# Fitting a nanobody to a plasmid maintenance killer protein

How does a binder grip a surface where positive charges, polar groups and hydrophobic side chains lie close together? Burying a charge is costly without a partner, and a hydrophobic contact pays only if the shapes match. That is the problem at this largely helical site on the plasmid maintenance system killer protein from Bacteroidaceae.

Target sequence: MEVVFEKEYLRAMYETGQCADKKHRYQPAIIRKYIQTINLMRKLHNVMGLCQYNSLRYEKLKGDKAGLSSVRVNDQYRIEFKEYTEDGETIATICNIVDLSNHYK

Starting nanobody: QVQLVESGGGLVQPGGRLRLSCAASGFTSDIDETQWYRQSPGTERELVAAIYNIGDETDYGDSVKGRFTISRDNAKTTVYLEMNSLKPEDTATYYCSAEANFNEYWGRGTQVTVSS

Co-folded model of the target and the binder:
């Protein structure tokens, strides 16, 4: 799949392995898992491929976050993203990363 | 096939100690992380401790920090949970979980009972 980033710190964290943003501090293990998860997403043909990996717990979010999807990084963090379907496709093939969210806070 | 087997549970007095073991077998990919969870009847499963393959980083639930220690052997096939200063609140079924290649595996659990 194609993966794009809504925010610069998300793209920079994927590309450099570091987060310079003062409001978003993550442990090194979280950043590594974030990168590994995005690398997996990029290898898949479409979002349905996420269902093949049970630890990702791929889901479409509800309520306040309706219109977002998520995949798990660990018990505290998830990647939240928007899905887009390319012309002529019926299943989303583009993910726009919106947040690396602590879903306990 | 893939198996996680917990052992070392039992009955112990308050202030006592136990060592849980999680033996992994049948994995074809490297284990990326191993976790201990616990659950009492009528409650949600709660993270107790985690150990990550890269960097040997560890993490702990707030209620066990300073009392419990997660570790693994040099062969990386067995993960331990050293439980010290046990309290009645630590009574639960303890489950081992492992993640490899974005797939999650669970053991059957071992019972820990802390009672005076």
């Amino acid at each position: 799949m194609e993966v794009v980033f809504e925010k610069e710190y998300l793209r920079a964290m994927y590309e450099t392995g570091q987060c310079a943003d003062k409001k978003h501090r993550y442990q090194p293990a979280i950043i590594r898992k974030y990168i590994q998860t995005i690398n997996l997403m990029r290898k898949l043909h479409n979002v349905m491929g996420l269902c093949q990996y049970n630890s990702l717990r791929y889901e479409k979010l509800k309520g306040d976050k309706a219109g977002l999807s998520s995949v798990r990084v660990n018990d505290q963090y998830r990647i939240e993203f928007k899905e887009y379907t390319e012309d002529g496709e019926t299943i989303a093939t583009i993910c726009n990363i919106v947040d690396l969210s602590n879903h306990y806070k | 096939q893939v198996q996680l087997v917990e052992s070392g549970g039992g009955l112990v007095q308050p202030g006592g100690r136990l060592r849980l073991s999680c033996a992994a077998s049948g994995f074809t990919s490297d284990i990326d992380e191993t976790q201990w969870y616990r659950q009492s009847p009528g409650t949600e499963r709660e993270l107790v401790a985690a150990i990550y393959n890269i960097g040997d980083e560890t993490d702990y639930g707030d209620s066990v920090k300073g009392r419990f220690t997660i570790s693994r052997d040099n062969a990386k096939t067995t993960v331990y949970l050293e439980m010290n200063s046990l309290k009645p609140e630590d009574t639960a079924t303890y489950y081992c979980s492992a993640e490899a290649n974005f797939n999650e595996y669970w053991g059957r659990g071992t019972q820990v009972t802390v009672s005076s």

All structures and binding effects here are model predictions, so experiments might tell a different story. Residues are numbered sequentially along each chain, without an antibody numbering scheme. Each candidate is compared with the parent sequence, the best design at that point.

## 1. F102L

Is the F102L candidate predicted to be the better binder?

Result: No, it is predicted to be far worse. In the binder's CDR3 loop, Phe102 nestles among target Lys33, Gln36, Thr37, Leu40, Tyr53 and Leu56, while its backbone hydrogen-bonds to Ser55. With leucine, the binder cannot be placed reliably. The smaller side chain probably fills this pocket poorly.

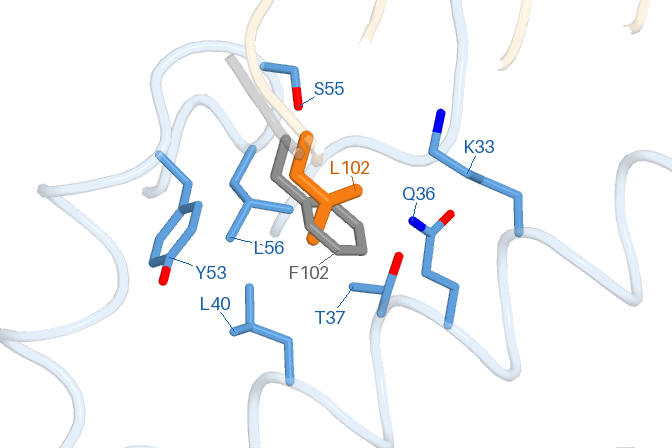
F102L, with the old side chain gray, the new one orange, and target residues including Leu40, Tyr53 and Leu56 blue. Dashes in these pictures mark polar contacts in a single prediction; a bond that most other predictions lack is treated as absent in the text.

## 2. I54W

What's the likely effect of I54W?

Result: Likely no real change in binding. Ile54, in CDR2, lies against target Arg32 and hydrogen-bonds to it through the binder's backbone. Tryptophan touches both Ala29 and Arg32 but lacks that bond, perhaps an even trade. The parent sequence keeps isoleucine.

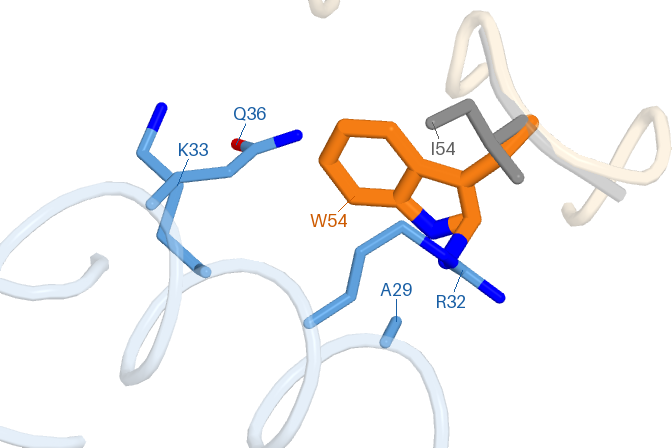
I54W beside target Ala29 and Arg32.

## 3. F102Y

Should we expect the nanobody to bind better with F102Y?

Result: No, binding is expected to be far worse. Tyrosine adds only a hydroxyl to the CDR3 ring, yet no dependable binding arrangement emerges. The pocket by target Leu40 and Leu56 may offer that polar group neither room nor a partner.

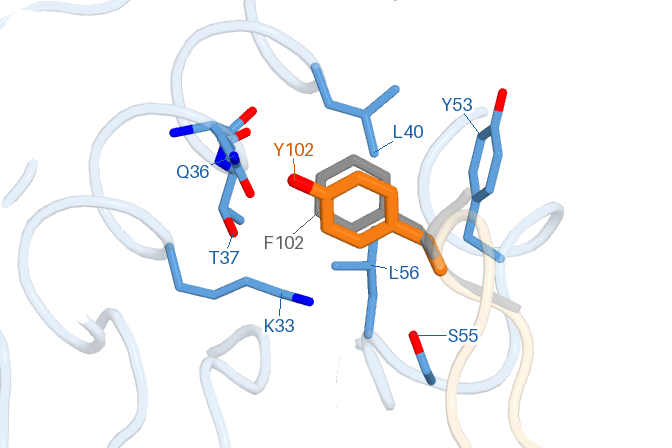
F102Y with target Thr37, Leu40, Tyr53 and Leu56.

## 4. I54D

Which word fits the predicted binding of the I54D candidate: stronger or weaker?

Result: Neither; it is predicted to be about equal. Aspartate could in principle pair with target Arg32, but it only grazes it, and isoleucine's packing and backbone bond are gone. Those CDR2 contacts appear to contribute little.

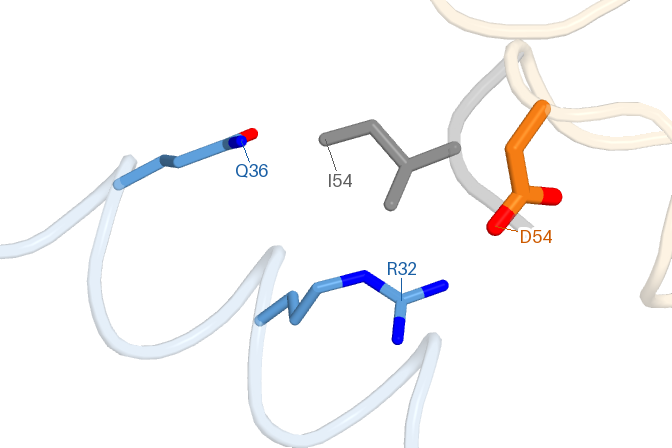
I54D near target Arg32 and Gln36.

## 5. E104S

Would E104S likely compromise the binder's hold on the target?

Result: Unlikely; the predicted hold stays about the same. Glu104, in CDR3, rests on target Ser55 and forms a salt bridge with Arg57. Serine gives up both but keeps the backbone bond to Asn54. Nearby, binder Asn103 gains contact with Asn54, while binder Glu99 lets go of Ser55. The salt bridge seems dispensable, though the edit is not kept.

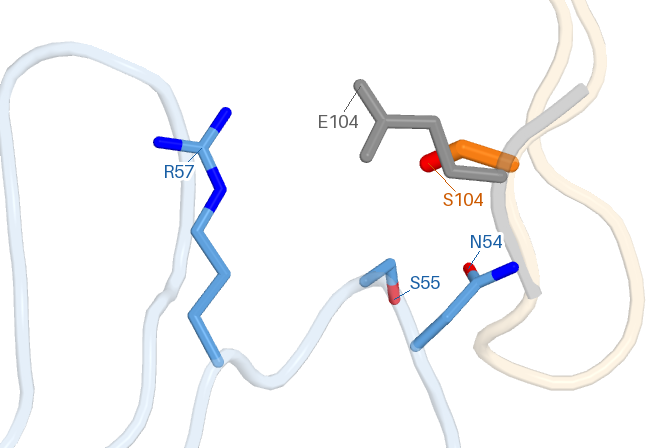
E104S with target Asn54, Ser55 and Arg57.

## 6. F102T

Is F102T predicted to compromise recognition of the target?

Result: Yes, predicted recognition is severely compromised. Threonine is short, branched and partly polar, and presumably cannot span the pocket from target Gln36 to Tyr53 as phenylalanine does. The candidate's placement is too uncertain for us to read new contacts.

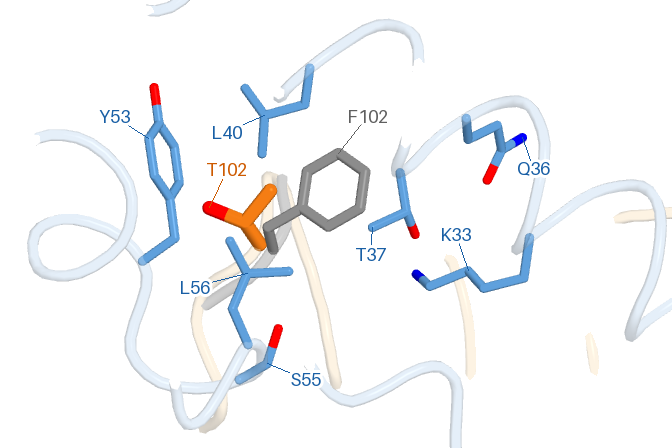
F102T laid onto the parent's pose, with target Gln36, Leu40 and Tyr53.

## 7. F102W

Is the F102W candidate predicted to bind better than the parent sequence?

Result: No, it is predicted to bind worse. Tryptophan preserves the backbone bonding to target Ser55 and most pocket contacts, losing the one to Lys33. It does less harm than leucine, tyrosine or threonine, which suggests a pocket suited to a large, mostly nonpolar ring, with phenylalanine the closest fit.

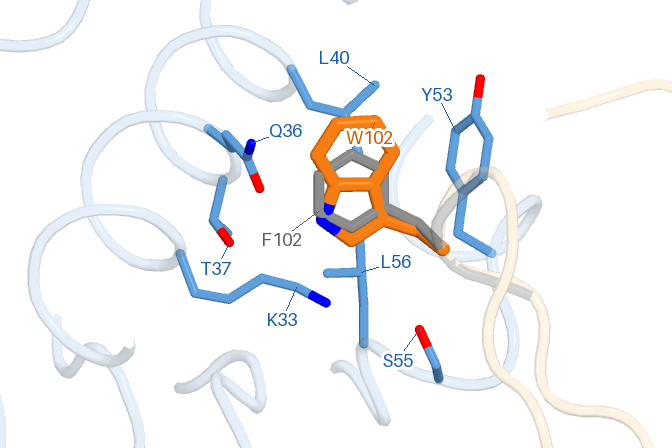
F102W among target Lys33, Leu40, Tyr53 and Ser55.

## 8. N103S

What is N103S likely to do?

Result: A loss in binding is predicted. Asn103, in CDR3, hydrogen-bonds to the backbone of target Asn54. The shorter serine merely brushes Asn54 and Ser55, so it probably surrenders a useful contact with nothing in exchange.

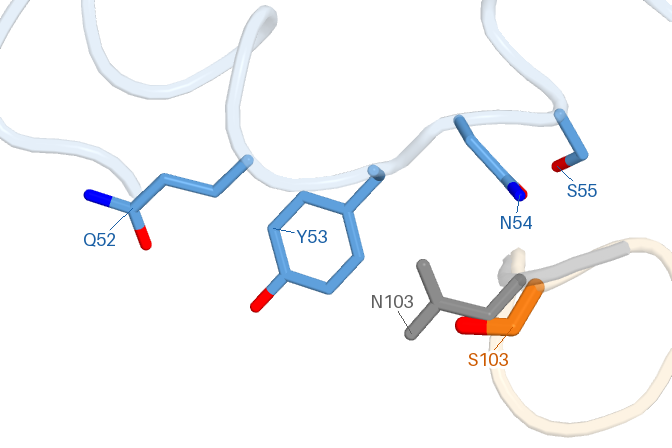
N103S beside target Tyr53, Asn54 and Ser55.

## 9. E57W

Does the modelled nanobody bind better with E57W?

Result: No, modelled binding is worse. Glu57, in CDR2, sits against target Ala29 and forms a salt bridge with Arg32. Tryptophan covers Pro28 and Ala29 but has no charge, and the added surface apparently does not repay the lost pairing.

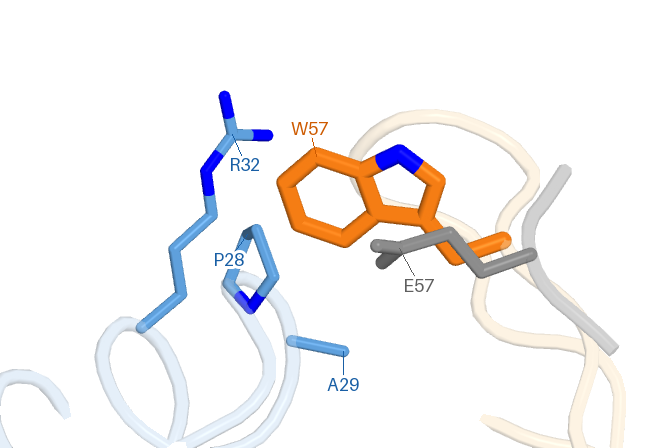
E57W with target Pro28, Ala29 and Arg32.

## 10. E57L

Stronger or weaker: what do we expect of binding with E57L?

Result: Weaker, by prediction. Leucine keeps the contact with target Ala29 and loses the bridge to Arg32. Hydrophobic side chains of quite different sizes now fall short here, pointing to glutamate's charge as the useful feature.

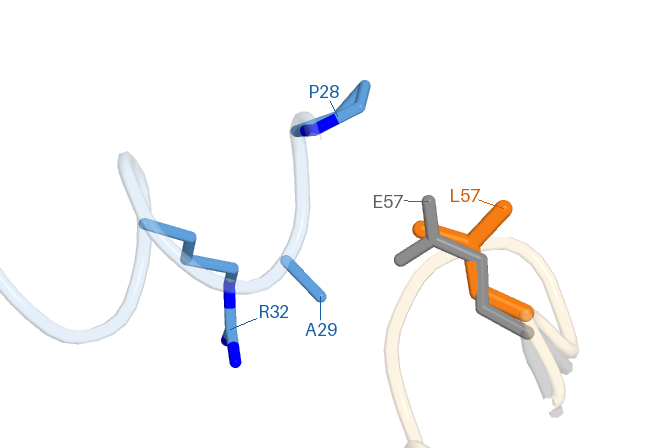
E57L with target Pro28, Ala29 and Arg32.

## 11. D59S

Would D59S be likely to loosen the binder's grip?

Result: Unlikely; the computed grip is much the same. Asp59, in CDR2, only skims target Gln76, and serine makes no lasting contact. There seems to be little at stake at this edge of the interface, and aspartate stays.

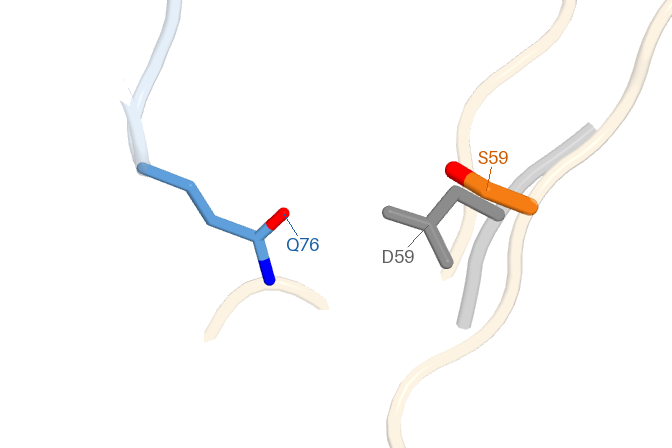
D59S near target Gln76.

## 12. N103Y

Does N103Y compromise predicted recognition?

Result: No, predicted recognition is essentially unaffected. Tyrosine drops the hydrogen bond to the target's Asn54 backbone and leans on Tyr53 instead. Unlike serine, it seems to replace what it removes. The parent sequence is still the starting design.

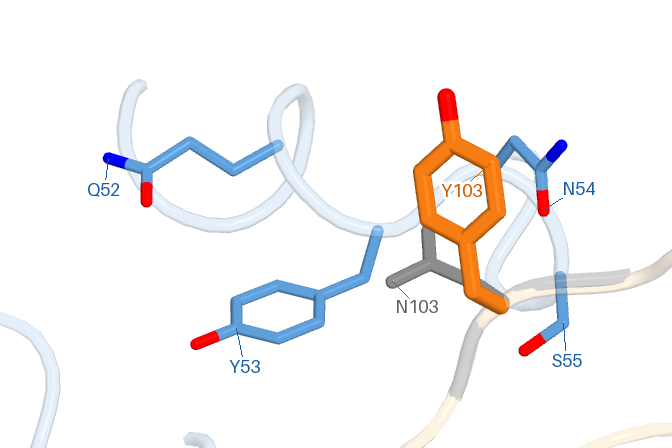
N103Y beside target Tyr53 and Asn54.

## 13. Y52I

Is the Y52I candidate predicted to be the better binder?

Result: No, it is predicted to be comparable. Tyr52, in CDR2, rests against target Ala29, whereas isoleucine makes only glancing contact with Ala29 and Arg32. The ring does not appear essential in this parent, but the edit is not adopted.

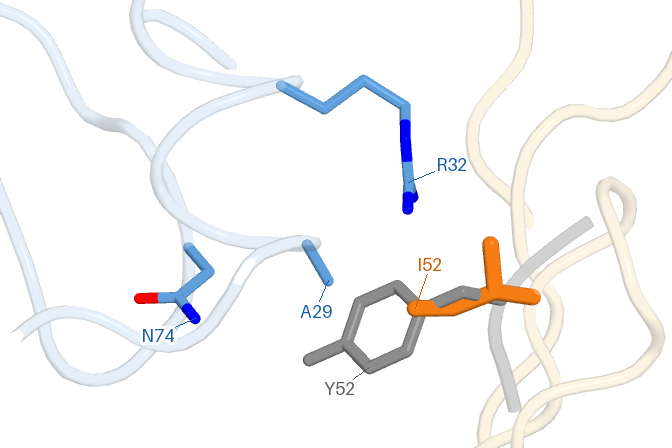
Y52I with target Ala29, Arg32 and Asn74.

## 14. E104K

What's the likely effect of E104K?

Result: A gain in binding is predicted. Lysine keeps the backbone bond to target Asn54, loses the Ser55 contact and the Arg57 salt bridge, and sits near the similarly charged Arg72. Elsewhere, binder Asn103 settles against Asn54, while binder Glu99 and Phe102 lose touch with target Ser55 and Lys33, respectively.

These contacts do not explain the gain. Nor does removing the negative charge suffice, since serine makes no real difference here. E104K joins the parent sequence.

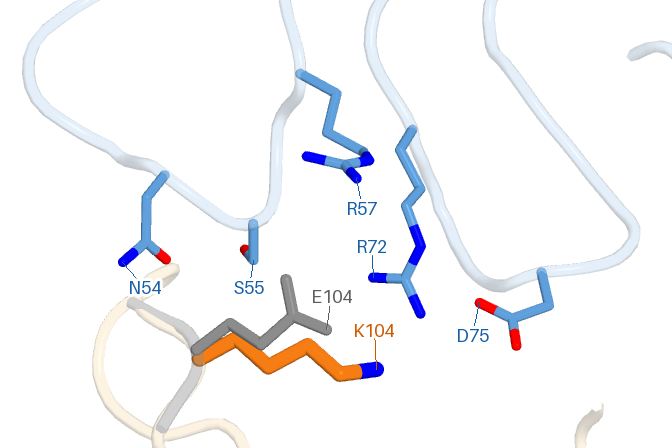
E104K with target Asn54, Arg57, Arg72 and Asp75.

## 15. G55D

Is the nanobody expected to bind better with G55D?

Result: No, it is expected to bind worse. Gly55, in CDR2, has no consistent contact with the target. Aspartate makes a salt bridge to target Arg32, but the neighboring binder Ile54 loses its backbone bond to that arginine. Since edits at position 54 shed the same bond without harm, the cost may lie instead in a loop shape that needs glycine's flexibility.

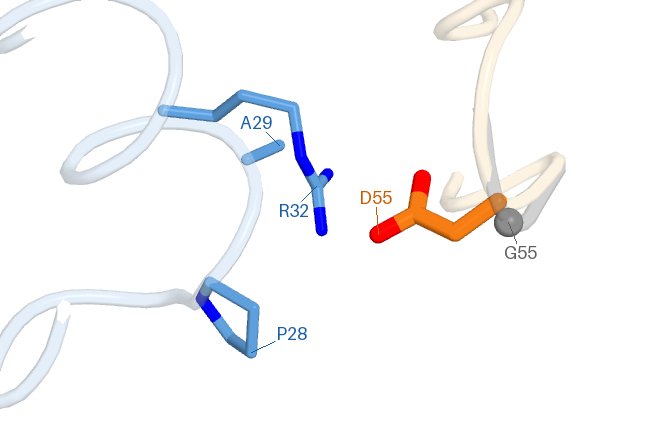
G55D near target Pro28, Ala29 and Arg32.

## 16. Y52R

Which describes predicted binding with Y52R: stronger or weaker?

Result: Much weaker, in the prediction. The binder shifts to a different pose. Where tyrosine lies against target Ala29, arginine instead hydrogen-bonds to the Ser55 backbone and comes close to Arg57 and Arg72. Given the earlier tolerance of isoleucine, positive charge is a likelier culprit than the missing ring.

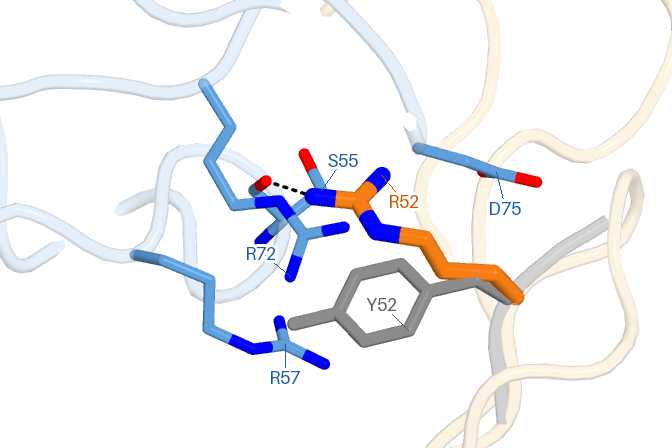
Y52R, with the old binder laid onto the new pose, beside target Ser55, Arg57 and Arg72.

## 17. N103L

Would N103L likely compromise the hold on the target?

Result: Unlikely; the hold is predicted to tighten. Leucine exchanges asparagine's hydrogen bond and packing at target Asn54 for a hydrophobic contact with Tyr53. Tyrosine reaches the same residue without a gain, so a compact nonpolar side chain may fit better, although that earlier candidate lacks Lys104. N103L is carried forward.

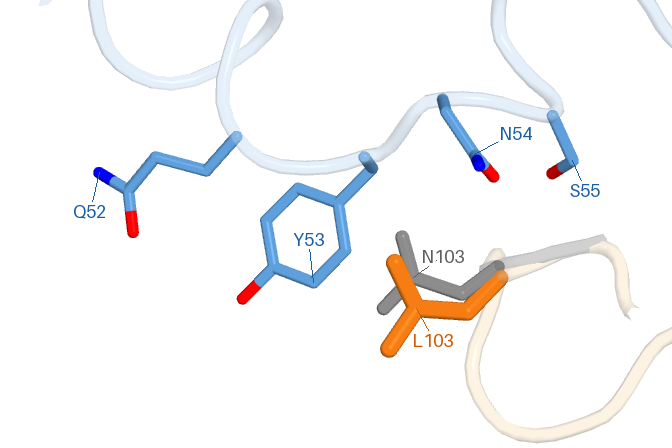
N103L beside target Tyr53 and Asn54.

## 18. E33Y

Is E33Y expected to compromise recognition of the target?

Result: Yes, predicted recognition suffers greatly. The binder's Glu33, in CDR1, forms a salt bridge with the target's Lys33. Tyrosine lies against target Asn74 instead. Binder Tyr52 also loses contact with Lys33, and binder Glu99 loses its bridge to Arg72. A new bridge from binder Lys104 to target Asp75 apparently cannot make up for the disturbed network, and glutamate stays.

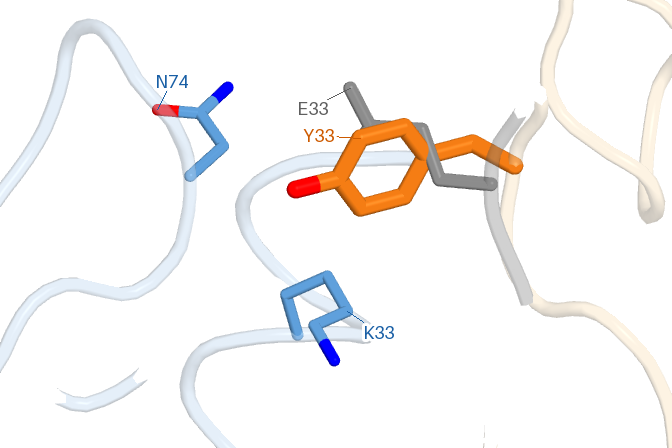
E33Y with target Lys33 and Asn74.

## The final design and what the target wants

The best design carries E104K and N103L, and it is predicted to bind far better than the starting nanobody. Confidence in its modelled interface is moderate.

Final sequence: QVQLVESGGGLVQPGGRLRLSCAASGFTSDIDETQWYRQSPGTERELVAAIYNIGDETDYGDSVKGRFTISRDNAKTTVYLEMNSLKPEDTATYYCSAEANFLKYWGRGTQVTVSS

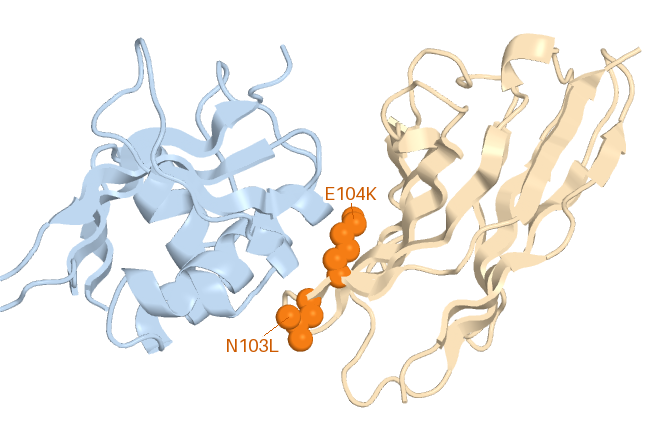
The final complex, with the target pale blue, the binder pale orange, and the side chains from N103L and E104K as orange spheres.

Above all, the predictions favor phenylalanine at binder position 102, filling the pocket around target Leu40, Tyr53 and Leu56 while its backbone bonds to Ser55. Beside it, they favor leucine at 103 against target Tyr53, and lysine at 104 for reasons the contacts leave open.

They also favor acidic side chains at particular places opposite the target's positive charges: binder Glu33 with Lys33, and binder Glu57 with Arg32. In the final model, binder Asp32 and Glu99 add salt bridges and framework Tyr37 hydrogen-bonds to target Asp75, though no edit tests them. Binder positions 54 and 59 tolerate the replacements tried.

The predictions argue against smaller, larger or more polar residues at binder position 102, serine at 103, arginine at 52, and bulky uncharged replacements for Glu33 or Glu57. They also favor keeping Gly55, where a new salt bridge comes with weaker predicted binding: a contact has to be judged together with what it costs to make.